# Substitutions in a minibinder against a STAS/SEC14 domain protein

The target was a STAS/SEC14 domain-containing protein from Alteromonadaceae. Its binding site combined loop residues, including Y15, M34, D36, S68 and L70, with a helix beginning at K73 and another carrying P105, I106 and R113. All structures and binding effects described here were computed, not measured.

Target sequence: MKIFSNPNAKLKSKYGQYQIAVLGSIVGVSAEGMADAAAIERYARDMMDVINSFDGDRWAFLGFLHGSALLTKAGEAELQRSIEWRAKHGMKLGALVIGDTTVQPIVRAQFQRIYDKAGLELGIFTNEEDAIEWLNEKGFES

Starting binder, 66 residues: SDEDDEDLTDSEKREKLYKLIQIVISLIKKLLKMGVDIDLDEVLFNTPKGAKKVAKNLAARVKAAQ

Backbone model:
Amino acid sequence: MKIFSNPNAKLKSKYGQYQIAVLGSIVGVSAEGMADAAAIERYARDMMDVINSFDGDRWAFLGFLHGSALLTKAGEAELQRSIEWRAKHGMKLGALVIGDTTVQPIVRAQFQRIYDKAGLELGIFTNEEDAIEWLNEKGFES
Amino acid sequence: SDEDDEDLTDSEKREKLYKLIQIVISLIKKLLKMGVDIDLDEVLFNTPKGAKKVAKNLAARVKAAQ
Repeated sequence: MKIFSNPNAKLKSKYGQYQIAVLGSIVGVSAEGMADAAAIERYARDMMDVINSFDGDRWAFLGFLHGSALLTKAGEAELQRSIEWRAKHGMKLGALVIGDTTVQPIVRAQFQRIYDKAGLELGIFTNEEDAIEWLNEKGFES
Repeated sequence: SDEDDEDLTDSEKREKLYKLIQIVISLIKKLLKMGVDIDLDEVLFNTPKGAKKVAKNLAARVKAAQ
């Protein structure tokens, strides 16, 4: 994934790994192996540090979902809280890249209800280039 | 294994839950490929016991749809 060629943050944990890249007004995250509330809570804390560096300026989220994208009920609740916090701290919309089109309907349903509750627009894509093009059209750039 | 989850550490519970999530996703994929609608709330859980219940229900649906 081109956005992570020079990441702003790179974190590894015993449950998998994730990378966070800030590219202009886009915050990109790639994550594997994490699906429960504990995993989401840790990720949300790491994201708070990145988001605070924007000092309230508007930004858009670009997420790459790998492996087990489906969240537990508790993981969904934790991500809901994180996304609501992000909305108050400059996040205006999100784009999700889901390469496995077979699982996309169920993962889309889960993430769509999270974004709906937060009052944020969500776009779903199968590749990075389409997601970035959509974000550029919405006024967010790398 | 069908052993009681009460004796598992938090780390063991998390690892077992992760493995069961993979099984649930595999069953969801089968149903979606067969054109079966899936309600999100029917496939969510928090615990290995809940995950086993969801997996059992989905497996039965796969069998019924074949």

The binder met this site with its second helix and the following loop. Each mutant was built on, and compared with, the best design so far, the incumbent.

## F45Y

Binder F45, in the loop, formed a backbone-to-backbone hydrogen bond with target K73. In the model, F45Y appeared to make binding worse. Tyrosine kept that bond and touched target T72, but the binder's helix lost contacts with target S68, D100 and T102. Accommodating the hydroxyl may have disturbed the fit elsewhere.

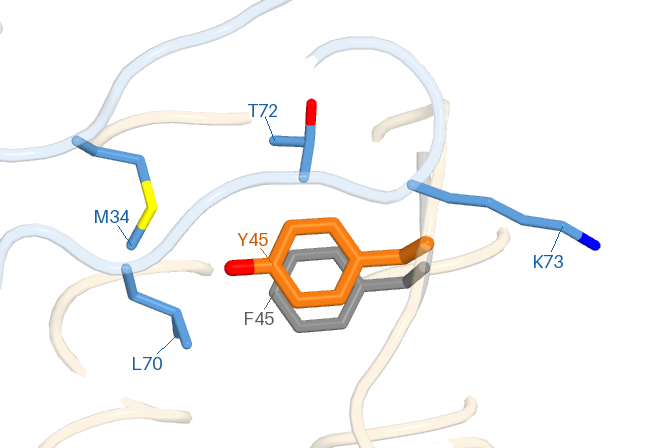
F45Y beside target M34, L70, T72 and K73, with the old side chain gray, the new one orange and target residues blue. In every panel, a dashed line is a polar contact in that particular model; the text goes by what most predictions agree on, which may be fewer bonds.

## N46K

Binder N46 lay against target K73 and A74 and hydrogen-bonded to their backbone. N46K greatly weakened predicted binding. The mutant could not be placed reliably. Backbone NH groups at the start of a helix favor a hydrogen-bond acceptor, which lysine lacks, and target K73 may also have repelled it.

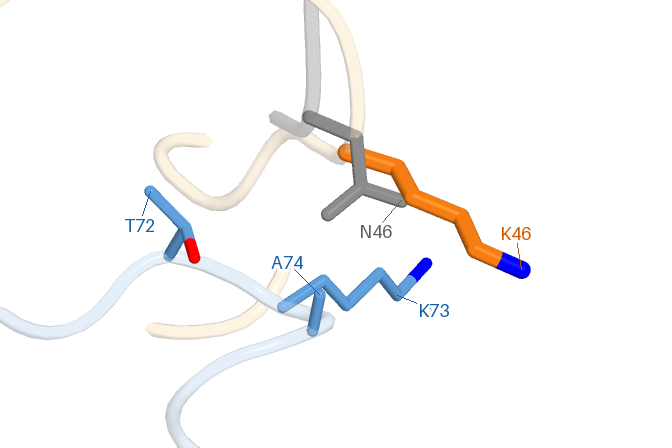
N46K beside target T72, K73 and A74.

## L44I

Binder L44, also in the loop, rested on target L70 and K73. Compared with the incumbent, L44I produced looser predicted binding. Isoleucine touched only K73, probably because branching nearer the backbone left it unable to reach L70.

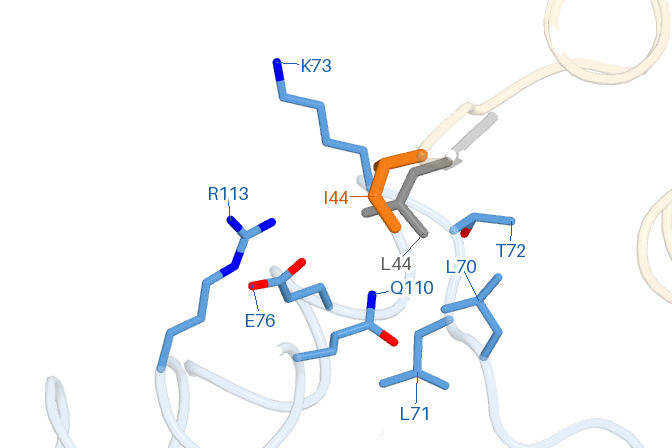
L44I with target L70, K73 and their neighbors.

## Y18M and L32P

In the binder's helix, Y18 grazed target G33 and M34, while L32 sat against target P105. With Y18M and L32P in place, predicted binding was far weaker. No dependable complex emerged. Helix-breaking proline is the natural suspect, although neither substitution was tested alone.

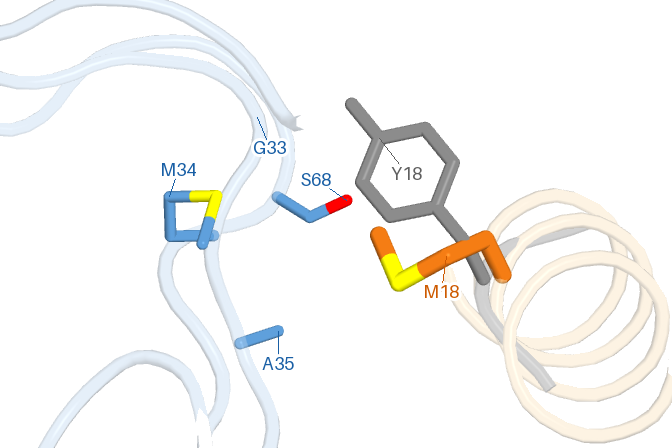
Y18M, laid onto the earlier design's pose, near target G33, M34, A35 and S68.

## K29Q and I38T

Binder K29 formed a salt bridge with target D100 and touched T102, while binder I38 lay on target I106. K29Q with I38T was predicted to be unfavorable. Glutamine found no lasting partner, and although threonine still touched I106, binder L40 and V43 no longer did. Either the lost charge or the added polarity could have been responsible.

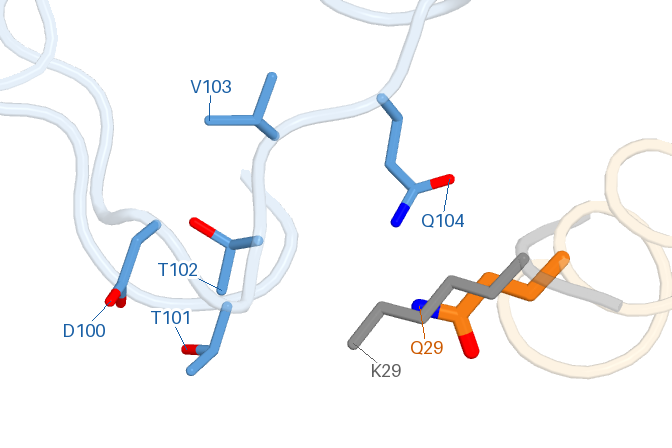
K29Q beside target D100 through Q104.

## I28M

Binder I28 leaned from the helix onto target I106. The I28M mutant looked like a worse binder in the model. Methionine kept the contact, but binder L40 and V43 lost theirs with I106, suggesting that the longer side chain disrupted this hydrophobic cluster.

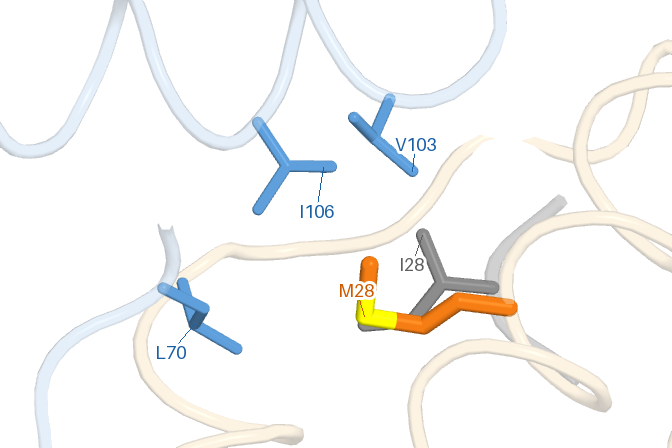
I28M among target L70, V103 and I106.

## R14K and I25V

Binder R14 lay against target Y15 and formed a salt bridge with D36, while binder I25 touched target S68 and L70. In the model, R14K with I25V left binding about the same. Lysine made no persistent contact, valine kept only S68, and binder L40 and V43 left target I106. The contacts did not explain why these losses were tolerated.

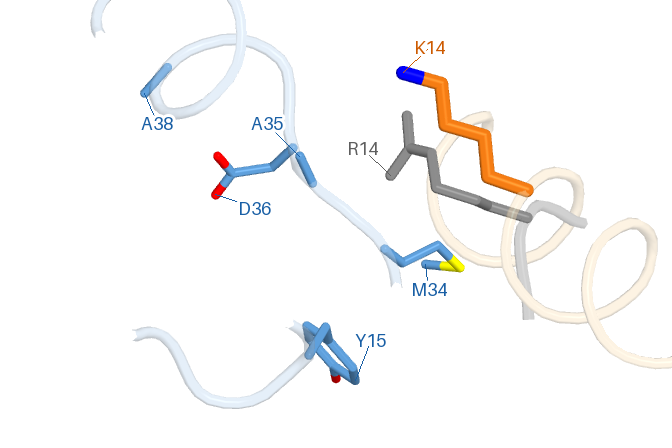
R14K near target Y15, M34, D36 and A38.

## L44S and N46S

Binder L44 contacted target L70 and K73, and binder N46 held the backbone of target K73 and A74. Together, L44S and N46S weakened predicted binding. S44 only brushed K73, and S46 bonded to A74 alone. The serines were probably too short to replace the original packing and hydrogen bonding.

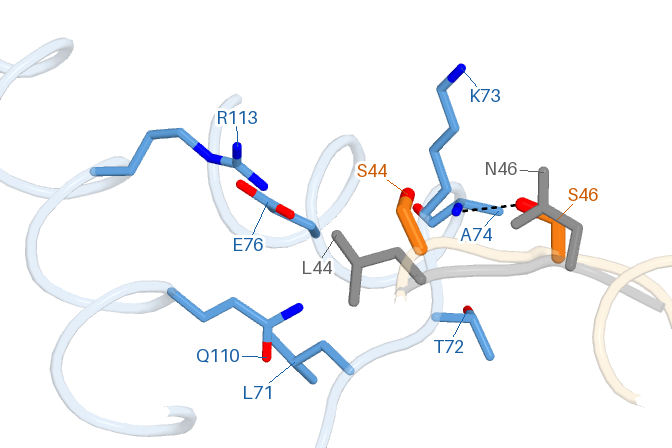
L44S and N46S with target K73, A74 and surrounding residues.

## Y18T and I38V

Binder Y18 was marginally in contact with target G33 and M34, and binder I38 rested on target I106. Compared with the incumbent, Y18T with I38V produced tighter predicted binding, and both were carried forward. Threonine had no consistent partner, valine retained I106, and binder S11 gained hydrogen bonds to target Y15, although binder Q22 lost its bond to target S68. Smaller side chains may have let the helix settle differently, but neither substitution could be credited individually.

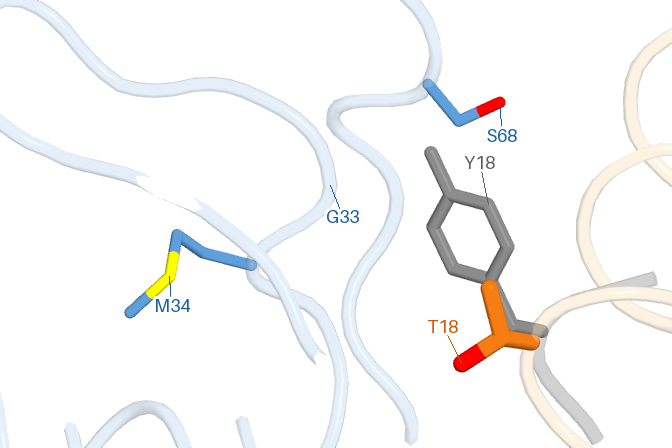
Y18T near target G33, M34 and S68.

## D39Q and L44I

Binder D39 skimmed target I106, and L44 was still the leucine that had originally rested on target L70 and K73. With D39Q and L44I in place, predicted binding was far weaker. The mutant's placement was too uncertain to interpret. L44I had already been unfavorable alone, and losing a negative charge may have compounded the damage.

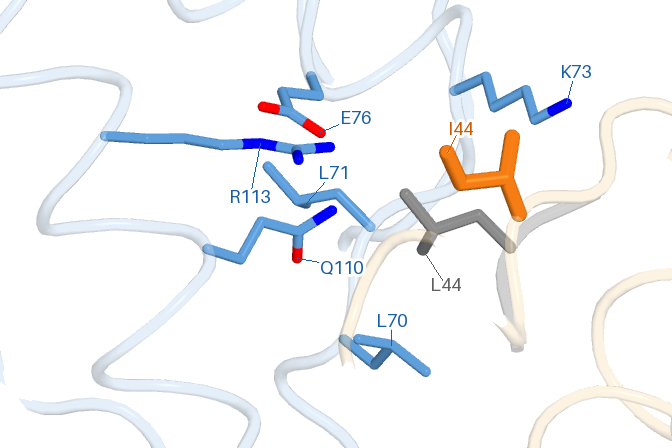
L44I, laid onto the earlier design's pose, near target L70, K73 and R113.

## R14Q

In the incumbent, binder R14 lay against target Y15, D36 and A38. R14Q was predicted to be strongly unfavorable. Glutamine held no stable contact, the binder shifted, and its S11 bonds to target Y15 and E15 salt bridge with target K14 disappeared. Since the earlier lysine mutant was tolerated, positive charge near target D36 may have mattered more than arginine's particular contacts.

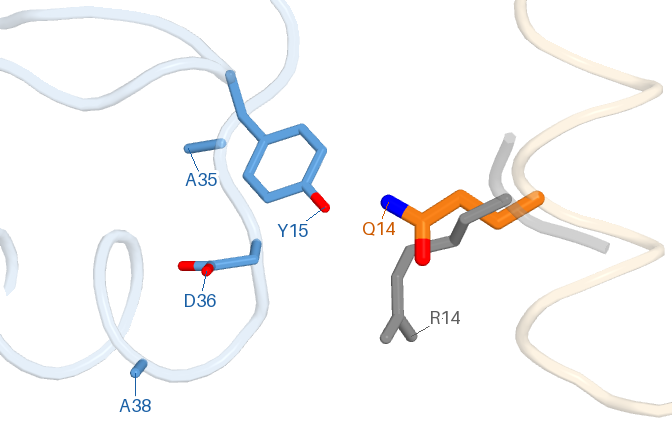
R14Q beside target Y15, A35, D36 and A38.

## N46D

Binder N46 still hydrogen-bonded to the backbone of target K73 and A74. The N46D mutant looked like a better binder in the model and became the incumbent. Aspartate made the same contacts, so the gain was probably electrostatic: a carboxylate suits both the positive end of a helix and a neighboring lysine. This also fitted the poor showing of N46K.

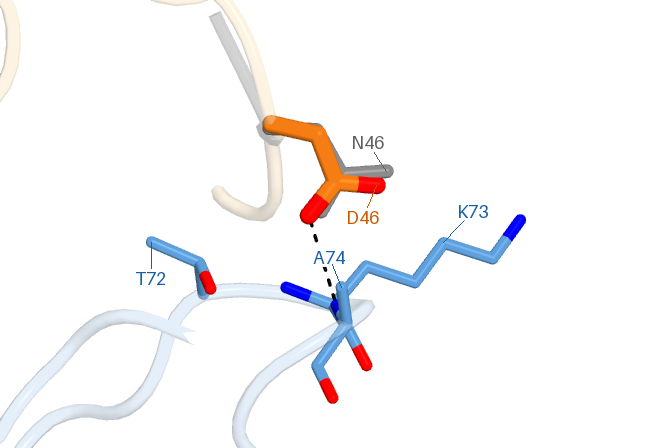
N46D beside target T72, K73 and A74.

## L17F and K33L

Binder L17 lightly touched target T72, and binder K33 lay on target T102. In the model, L17F with K33L appeared to worsen binding. Phenylalanine reached target D36 and T72, and leucine kept T102, but binder R14 lost target D36 and binder E15 lost its salt bridge with target K14. The ring may have crowded these polar contacts, though K33L could also have contributed.

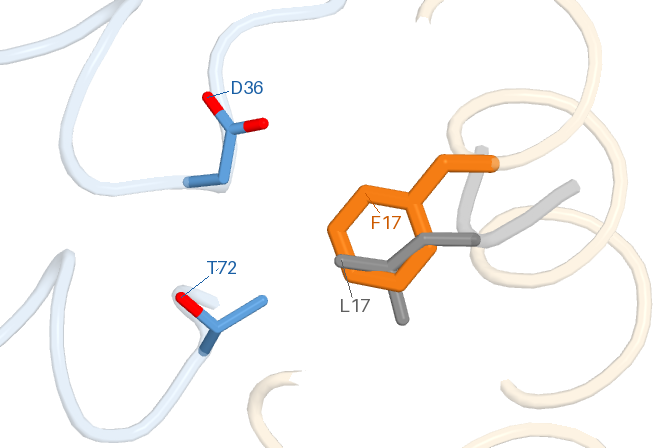
L17F with target D36 and T72.

## D7G and D46N

Binder D7, in the first helix, had no regular target partner, while binder D46 capped the target helix at K73 and A74. D7G with D46N weakened predicted binding. Glycine likewise stayed out of contact, and asparagine kept the hydrogen bonds but packed less against A74. The result supported a preference for negative charge at 46, although glycine may also have destabilized its own helix.

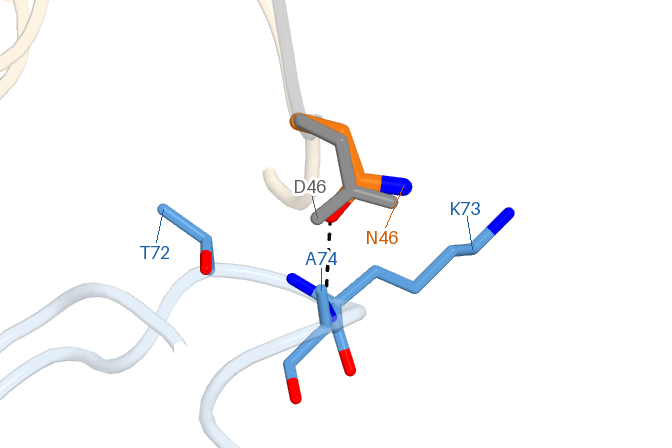
D46N beside target T72, K73 and A74.

## T18F and I25V

Binder T18 just reached target K14 and Y15, and binder I25 contacted target S68 and L70. Compared with the incumbent, T18F with I25V produced tighter predicted binding, and both were kept. Phenylalanine nestled against target Y15 and M34, binder R14 and L17 also gained M34, and valine retained only S68. Better burial of M34 was a plausible cause, but the substitutions were not separated.

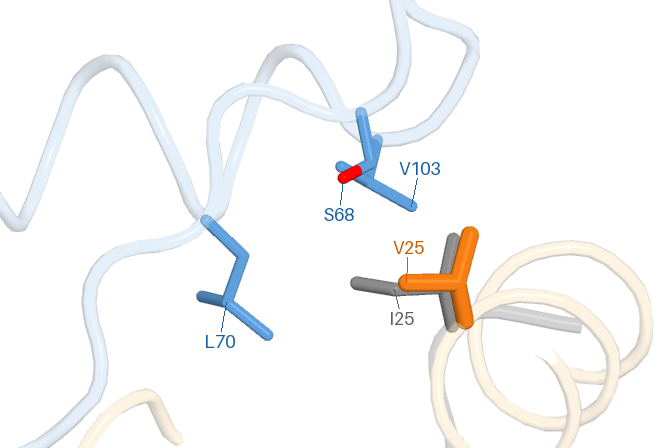
I25V near target S68, L70 and V103.

## L40K

Binder L40 lay along target A109, Q110 and R113. With L40K in place, predicted binding was far weaker. Lysine still touched A109 and R113 but lost Q110 and brought its positive charge close to the arginine. Repulsion and poorer hydrophobic packing probably both contributed.

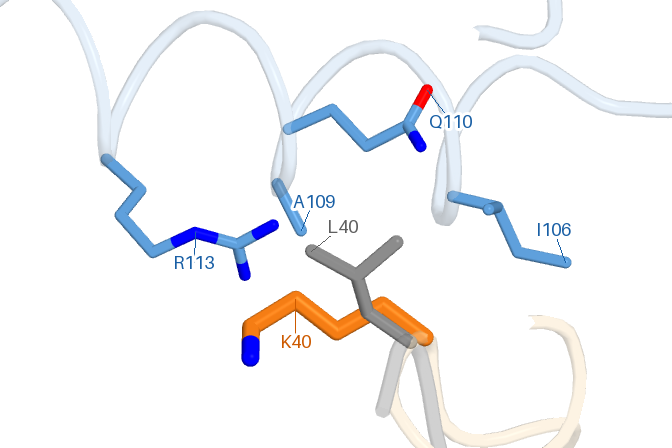
L40K with target I106, A109, Q110 and R113.

## The final design

The best design was the T18F and I25V mutant, which differed from the start by Y18F, I25V, I38V and N46D. It was predicted to bind far better than the starting binder, with a confidently modelled interface.

Final sequence: SDEDDEDLTDSEKREKLFKLIQIVVSLIKKLLKMGVDVDLDEVLFDTPKGAKKVAKNLAARVKAAQ

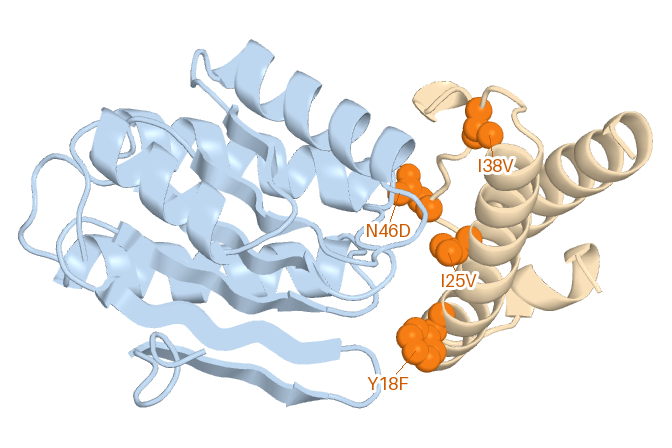
The final complex, with the target pale blue, the binder pale orange and side chains that differ from the start as orange spheres.

## What this target wants

In the binder's loop, the predictions favored aspartate at 46 to cap the target helix at K73 and A74, beside the backbone bond from F45. They favored leucine at 40 against target R113, which also formed a salt bridge with binder D41. Leucine was preferred at 44, although it was not among the final design's main contacts.

Along the binder's helix, the predictions favored positive charge at 14 near target D36, with E15 pairing with target K14. In the best design, binder L17, F18 and I21 covered target M34, while I28, L32 and V38 met target V103, P105 and I106. Valine sufficed at 25 and 38, although F18, V25 and V38 each arrived in a paired substitution.

The predictions argued against lysine at 40 or 46, glutamine at 14, methionine at 28, isoleucine at 44, tyrosine at 45 and, less certainly, proline within the binding helix.